Mutations in a Minibinder Directed at Ruminococcus Acylphosphatase

The starting design was a 63-residue minibinder that laid its third strand and its helix against an acylphosphatase from Ruminococcus. All structures and binding effects described here were computed, not measured.

Target sequence: MLTKRKKVRKYIRFYGQVQAVGFRWRTMQAAQLYGATGWVRNEYDDSVSMEIQGTERQIDDVIAALDRGSYIVIERMEVKQLEPVEDENGFRVKYH

Starting binder sequence: MEQRYLVTAGGRTYLVTFDEDGDEDTLTVEKLSDDDDDDDDDAPSLAAIAARYLRRFRRRRRQ

Binder Leu27, Val29 and Lys31 formed backbone hydrogen bonds with target Val79, Met77 and Glu75, respectively, pairing the two proteins strand to strand. Along the binder helix, Leu46 rested on target Ile74 through Met77, Ala47 on target Ile63 and Leu54 on target Lys10, while Arg58 formed a salt bridge with target Glu56. Each variant was made from the best binder so far, termed the baseline.

1. The predicted verdict on p.Lys31Leu with p.Arg55Asn was essentially steady binding, and the baseline was kept. Leucine preserved the backbone pairing with target Glu75 but lost lysine's hydrogen bond to the backbone of target Ile74, which therefore seemed dispensable. Binder position 55 had no stable partner before or after.

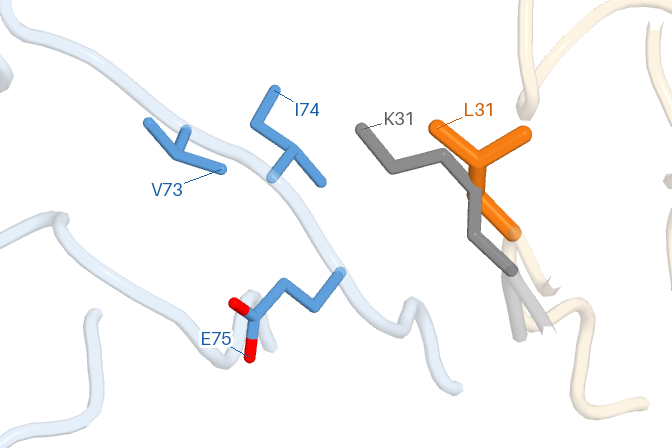
The p.Lys31Leu mutation, with the old side chain in gray, the new in orange, and target Val73, Ile74 and Glu75 in blue. Dashes in these pictures mark polar contacts in a single prediction; a bond that most other predictions lack is treated as absent in the text.

2. Following p.Leu27His and p.Leu54Ala, the complex showed greatly impaired predicted binding. The leucines had paired with target Val79 and leaned on target Lys10, respectively, but the variant could not be placed reliably. Loss of hydrophobic surface at either site may have been responsible.

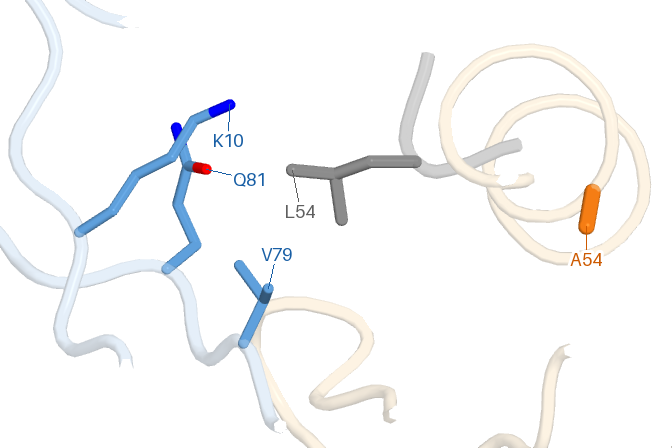
The p.Leu54Ala mutation, overlaid on the earlier pose, with target Lys10, Val79 and Gln81.

3. Introduced into the baseline, p.Leu27Ile, p.Leu46Gln and p.Ala50Val impaired modelled binding. No dependable pose emerged. Polar glutamine may have suited target Ile74 and Met77 poorly, although the two β-branched replacements near target Val79 could also have contributed.

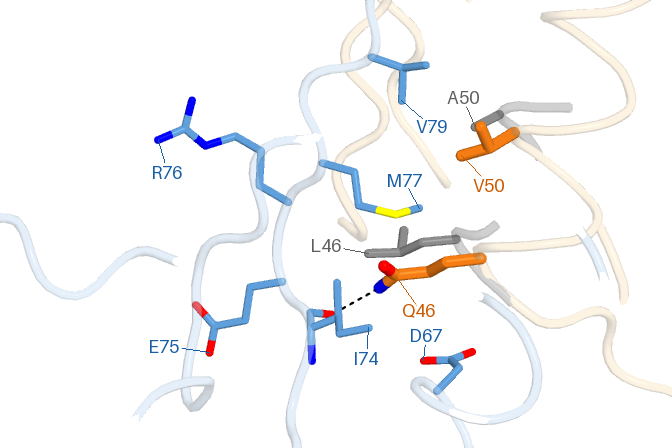
The p.Leu46Gln and p.Ala50Val mutations with target Asp67, Ile74 through Met77, and Val79.

4. Compared with the baseline, p.Val29Tyr with p.Leu46Tyr produced far looser predicted binding. Both original residues had met target Met77, one from the strand and one from the helix. Two aromatic rings plausibly overcrowded this junction, though the variant's placement was uncertain.

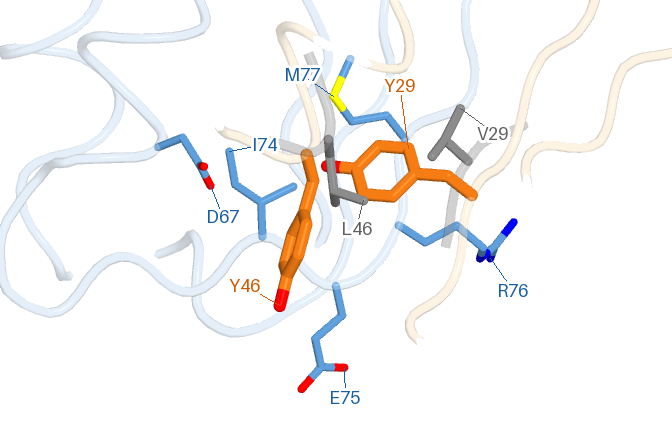
The p.Leu46Tyr and p.Val29Tyr mutations with target Asp67 and Ile74 through Met77.

5. For p.Ala51Arg, the computed verdict was improved binding, and this variant became the baseline. Alanine had only grazed target Asp60, whereas the long, positive arginine formed a salt bridge with it and lay against target Ile63 and Ala64. Binder Ala47 shifted from target Ile63 to Asp67, and binder Ala50 and Phe57 gained contact with target Met77 and Gln81, respectively. The benefit probably combined charge pairing with this resettling of the helix.

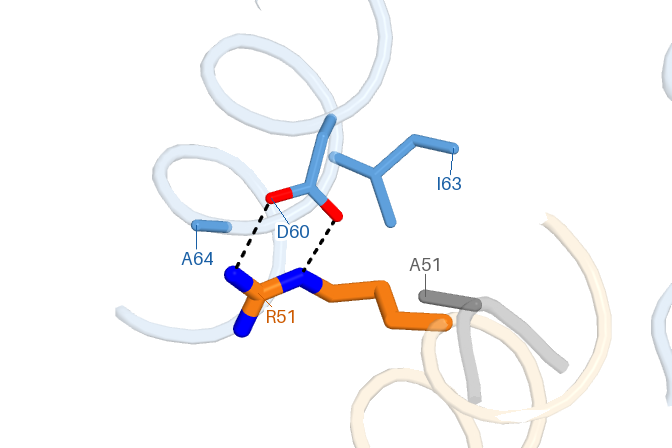
The p.Ala51Arg mutation with target Asp60, Ile63 and Ala64, the old binder overlaid on the new pose.

6. After p.Leu46Val, p.Ala47Pro and p.Leu54Trp, the complex showed improved predicted binding, and all three were carried forward. Valine kept target Ile74, Glu75 and Arg76 but released Met77. Proline reached target Ile63, Ile74 and Met77 in addition to Asp67, from the start of the helix, where its ring is usually tolerated. Whereas leucine had by now rested on target Val79, tryptophan spanned target Lys10, Val79 and Gln81 and hydrogen-bonded to Glu56. Binder Arg51 moved its packing from target Ile63 and Ala64 to Asp60, and binder Phe57 left target Gln81. No single mutation could be credited.

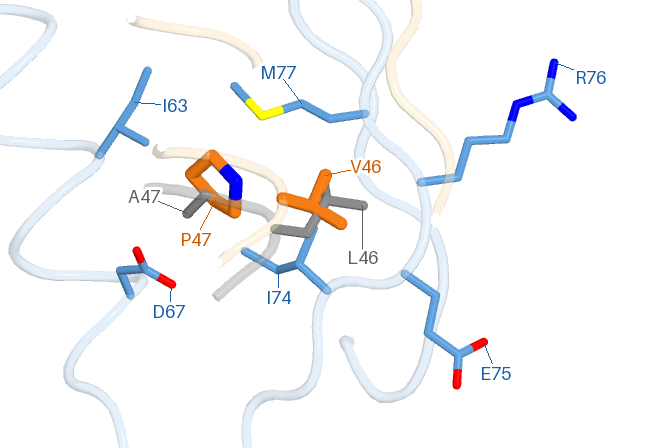
The p.Leu46Val and p.Ala47Pro mutations with target Ile63, Asp67 and Ile74 through Met77.

7. Swapped into the baseline, p.Val29Ile, p.Val46Asp and p.Arg55Asn severely impaired predicted binding. The pose was unresolved, but a likely cause was the cost of burying aspartate where valine had covered target Ile74. Added bulk beside target Met77, or loss of a positive charge near target Asp60, may also have mattered.

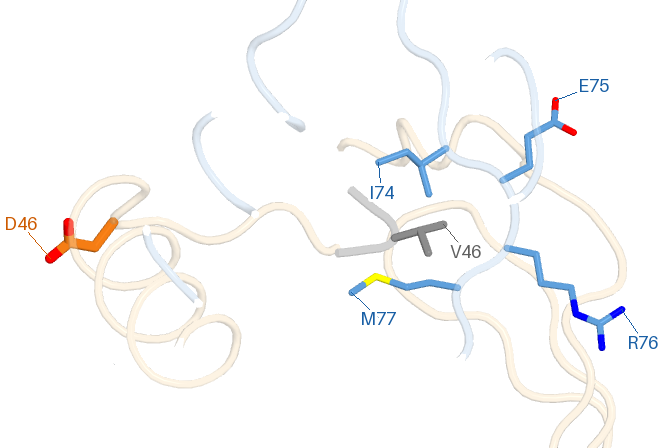
The p.Val46Asp mutation, overlaid on the earlier pose, with target Ile74 through Met77.

8. Relative to the baseline, p.Leu27Pro with p.Pro47Phe gave much looser modelled binding. No trustworthy arrangement was found. Proline lacks an amide hydrogen and probably disrupted strand pairing with target Val79, while phenylalanine may have been too large for the space among target Ile63, Asp67, Ile74 and Met77.

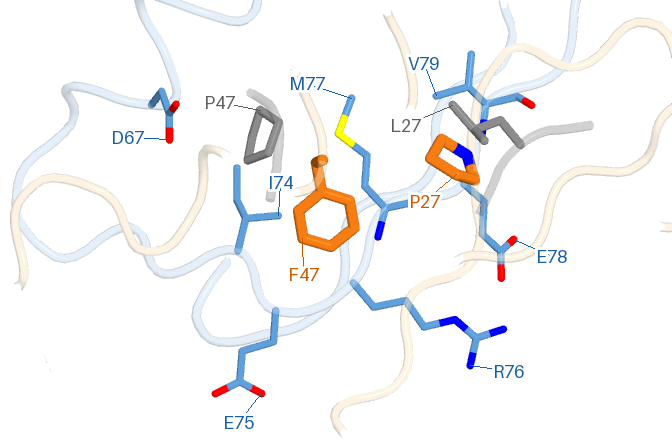
The p.Pro47Phe and p.Leu27Pro mutations, overlaid on the earlier pose, with target Asp67 and Ile74 through Val79.

9. The verdict on p.Asp25Ala with p.Thr28Val was improved predicted binding, and both entered the baseline. Aspartate had merely brushed target Val79 through Gln81, whereas alanine extended the strand pairing through a backbone hydrogen bond with Gln81. Valine retained threonine's contact with target Glu78 and added Arg76, which also gained a salt bridge to binder Glu30. Both mutations may have steadied the strand, since aspartate is a poor strand former and valine a good one.

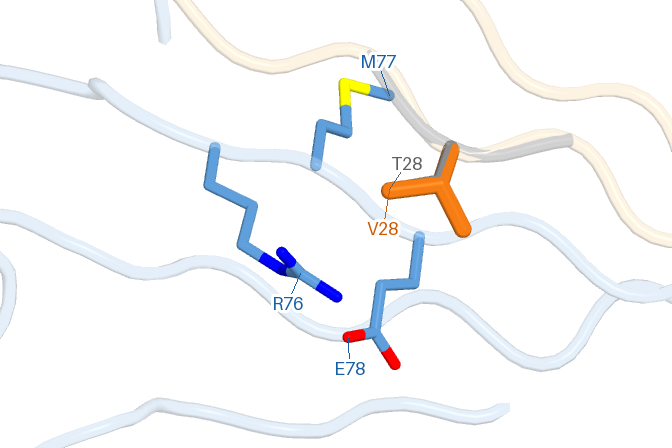
The p.Thr28Val mutation with target Arg76, Met77 and Glu78.

10. Following p.Glu20Arg and p.Asp42Thr, computed binding was about unchanged, and neither was retained. These binder positions, in the second strand and a loop, made no persistent target contact in either form.

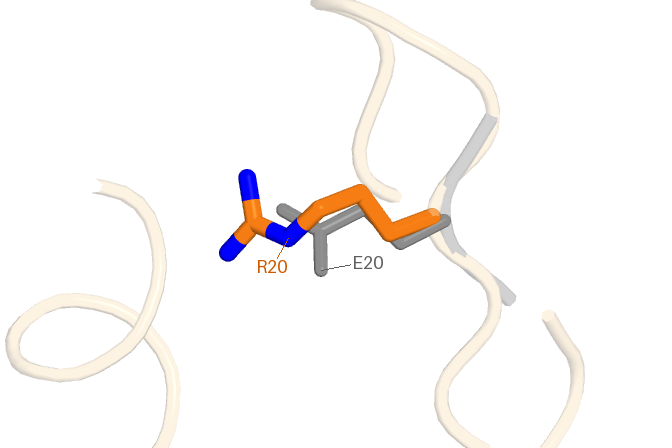
The p.Glu20Arg mutation, with no target residue near enough to be drawn.

11. Placed in the baseline, p.Arg4Val, p.Thr26Ser and p.Arg52Glu sharply weakened predicted binding. The variant had no reliable pose. The earlier contacts did not explain this, as neither binder arginine had steadily engaged the target and the threonine had only skimmed target Val79 and Lys80.

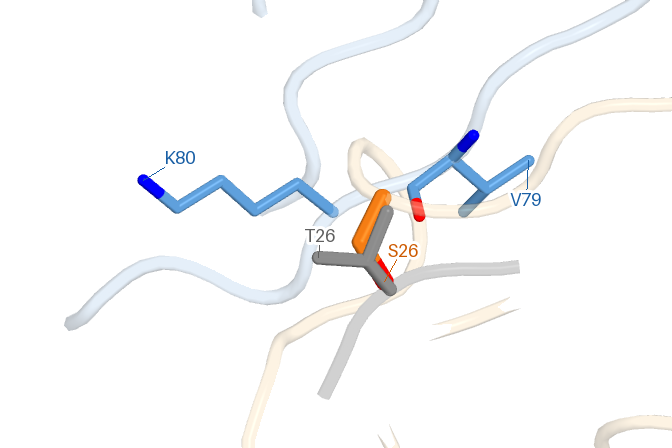
The p.Thr26Ser mutation, overlaid on the earlier pose, with target Val79 and Lys80.

12. Against the baseline, p.Val46Leu, p.Ala50Leu and p.Arg51Gln produced looser computed binding. Binder Leu46 exchanged target Ile74 for Met77, and binder Leu50 added target Val79 to its contact with Met77, but binder Pro47 also lost target Ile74. Neutral glutamine still touched target Asp60 without the salt bridge. The extra bulk apparently did not compensate for these losses.

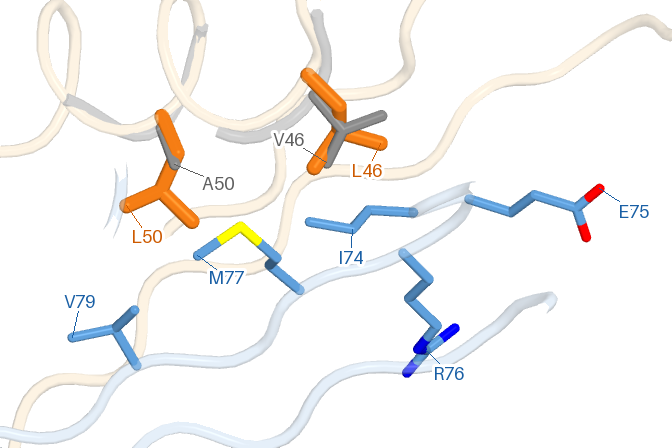
The p.Val46Leu and p.Ala50Leu mutations with target Ile74 through Met77 and Val79.

13. For p.Val46Ile, p.Arg51Pro and p.Trp54Asn, the predicted verdict was greatly worsened binding. The complex could not be modelled with confidence. Proline removed the charge that had paired with target Asp60 and probably distorted the helix, while asparagine was unlikely to match tryptophan's coverage of target Lys10, Val79 and Gln81. The effect of isoleucine could not be separated.

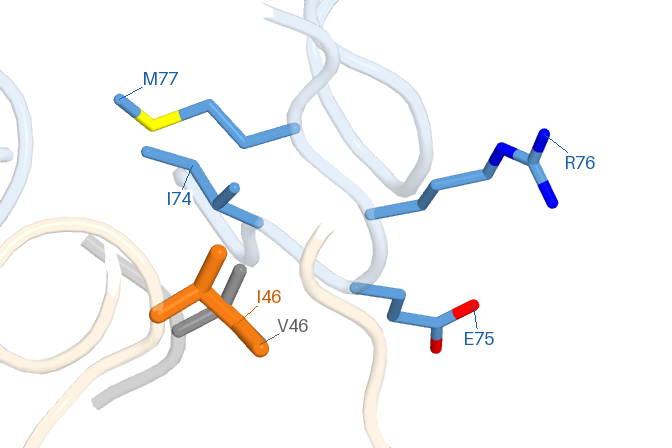
The p.Val46Ile mutation with target Ile74 through Met77.

14. After p.Thr26Ser, p.Trp54Asp and p.Arg58Thr, the complex showed impaired modelled binding. Serine settled against target Lys80. Aspartate formed a salt bridge with target Lys10 and a hydrogen bond to Gln81, but gave up tryptophan's packing and set a negative charge beside target Glu56. Threonine lost arginine's bonds to target Glu56 and Gln81. The salt bridges from binder Glu30 and Arg51 also disappeared, so the new charge pair was apparently outweighed.

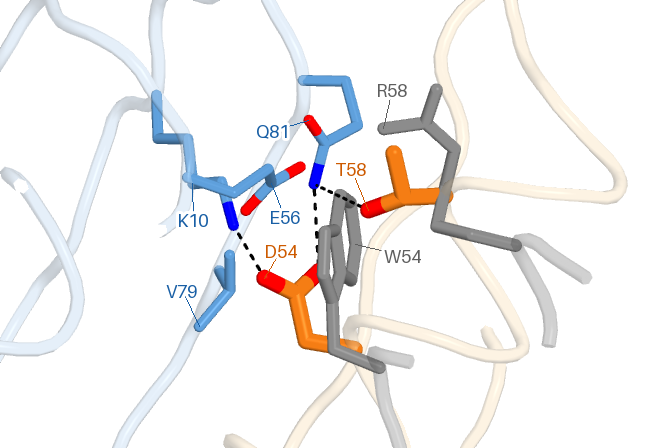
The p.Trp54Asp and p.Arg58Thr mutations with target Lys10, Glu56, Val79 and Gln81.

15. Introduced into the baseline, p.Leu27Phe and p.Val28Met impaired predicted binding. Phenylalanine added packing to the backbone bond with target Val79, and methionine kept target Arg76 and Glu78. However, binder Ala25 lost its pairing with target Gln81, and binder Glu30 and Arg55 lost salt bridges to target Arg76 and Asp60, respectively. The larger side chains may have fitted locally at the expense of the wider interface.

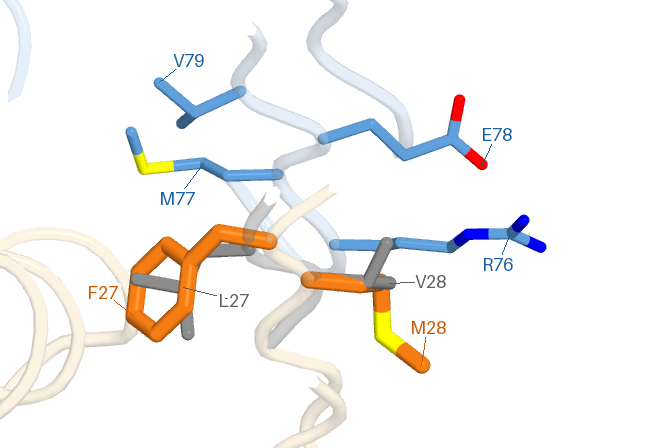
The p.Val28Met and p.Leu27Phe mutations with target Arg76 through Val79.

16. Compared with the baseline, p.Ser45Asn, p.Val46Ile and p.Arg58Val produced looser predicted binding. Asparagine preserved serine's hydrogen bond to target Asp67, and isoleucine added target Met77, but valine lost arginine's bonds to target Glu56 and Gln81. Binder Pro47 left target Ile74, and binder Arg51 lost its salt bridge with target Asp60. The missing charge pairs offered a plausible explanation.

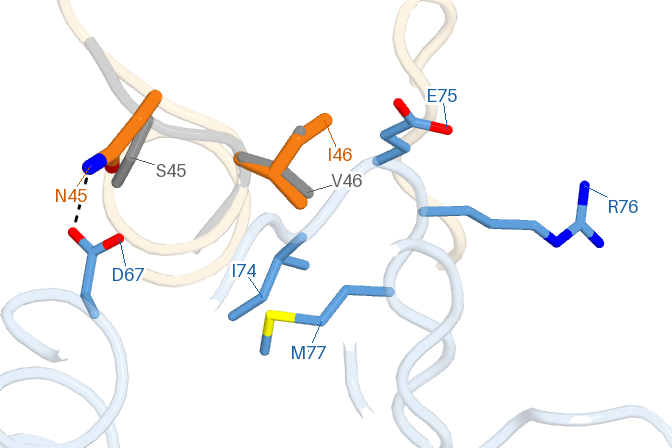
The p.Val46Ile and p.Ser45Asn mutations with target Asp67 and Ile74 through Met77.

The best design was variant 9, carrying p.Asp25Ala, p.Thr28Val, p.Leu46Val, p.Ala47Pro, p.Ala51Arg and p.Leu54Trp. It was predicted to bind far better than the starting design, through a confidently modelled interface.

Final binder sequence: MEQRYLVTAGGRTYLVTFDEDGDEATLVVEKLSDDDDDDDDDAPSVPAIARRYWRRFRRRRRQ

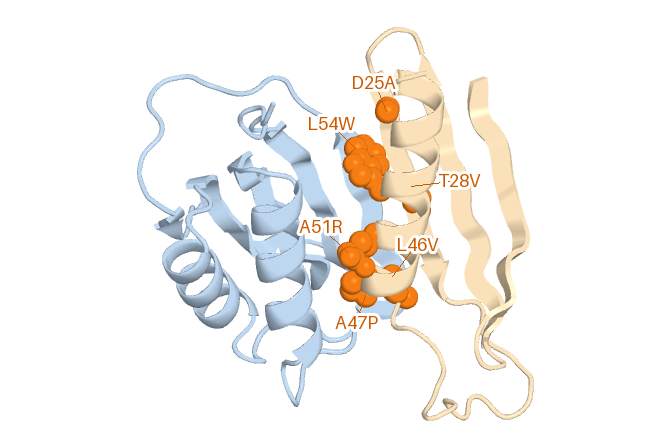
The final complex, with the target in pale blue, the binder in pale orange and side chains differing from the start as orange spheres.

Overall, the predictions favored a binder strand whose positions 25, 27, 29 and 31 paired with the backbone of target Gln81, Val79, Met77 and Glu75. Its preferred side chains were modest and nonpolar (Ala25, Leu27, Val28 and Val29), with Glu30 opposite target Arg76. On the binder helix, they favored compact Val46, Pro47 and Ala50 over the patch around target Ile74 and Met77, and a broad Trp54 across target Lys10, Val79 and Gln81. The target's acidic residues were best met by binder Arg51 and Arg55 at Asp60, binder Arg58 at Glu56, and a hydrogen bond from binder Ser45 to Asp67. Only the benefit of binder Arg51 was isolated. With that caveat, the predictions argued against proline at binder positions 27 or 51, polar residues at 46, bulkier residues at 27 through 29, 47 or 50, small residues at 54, and loss of positive charge at 51 or 58.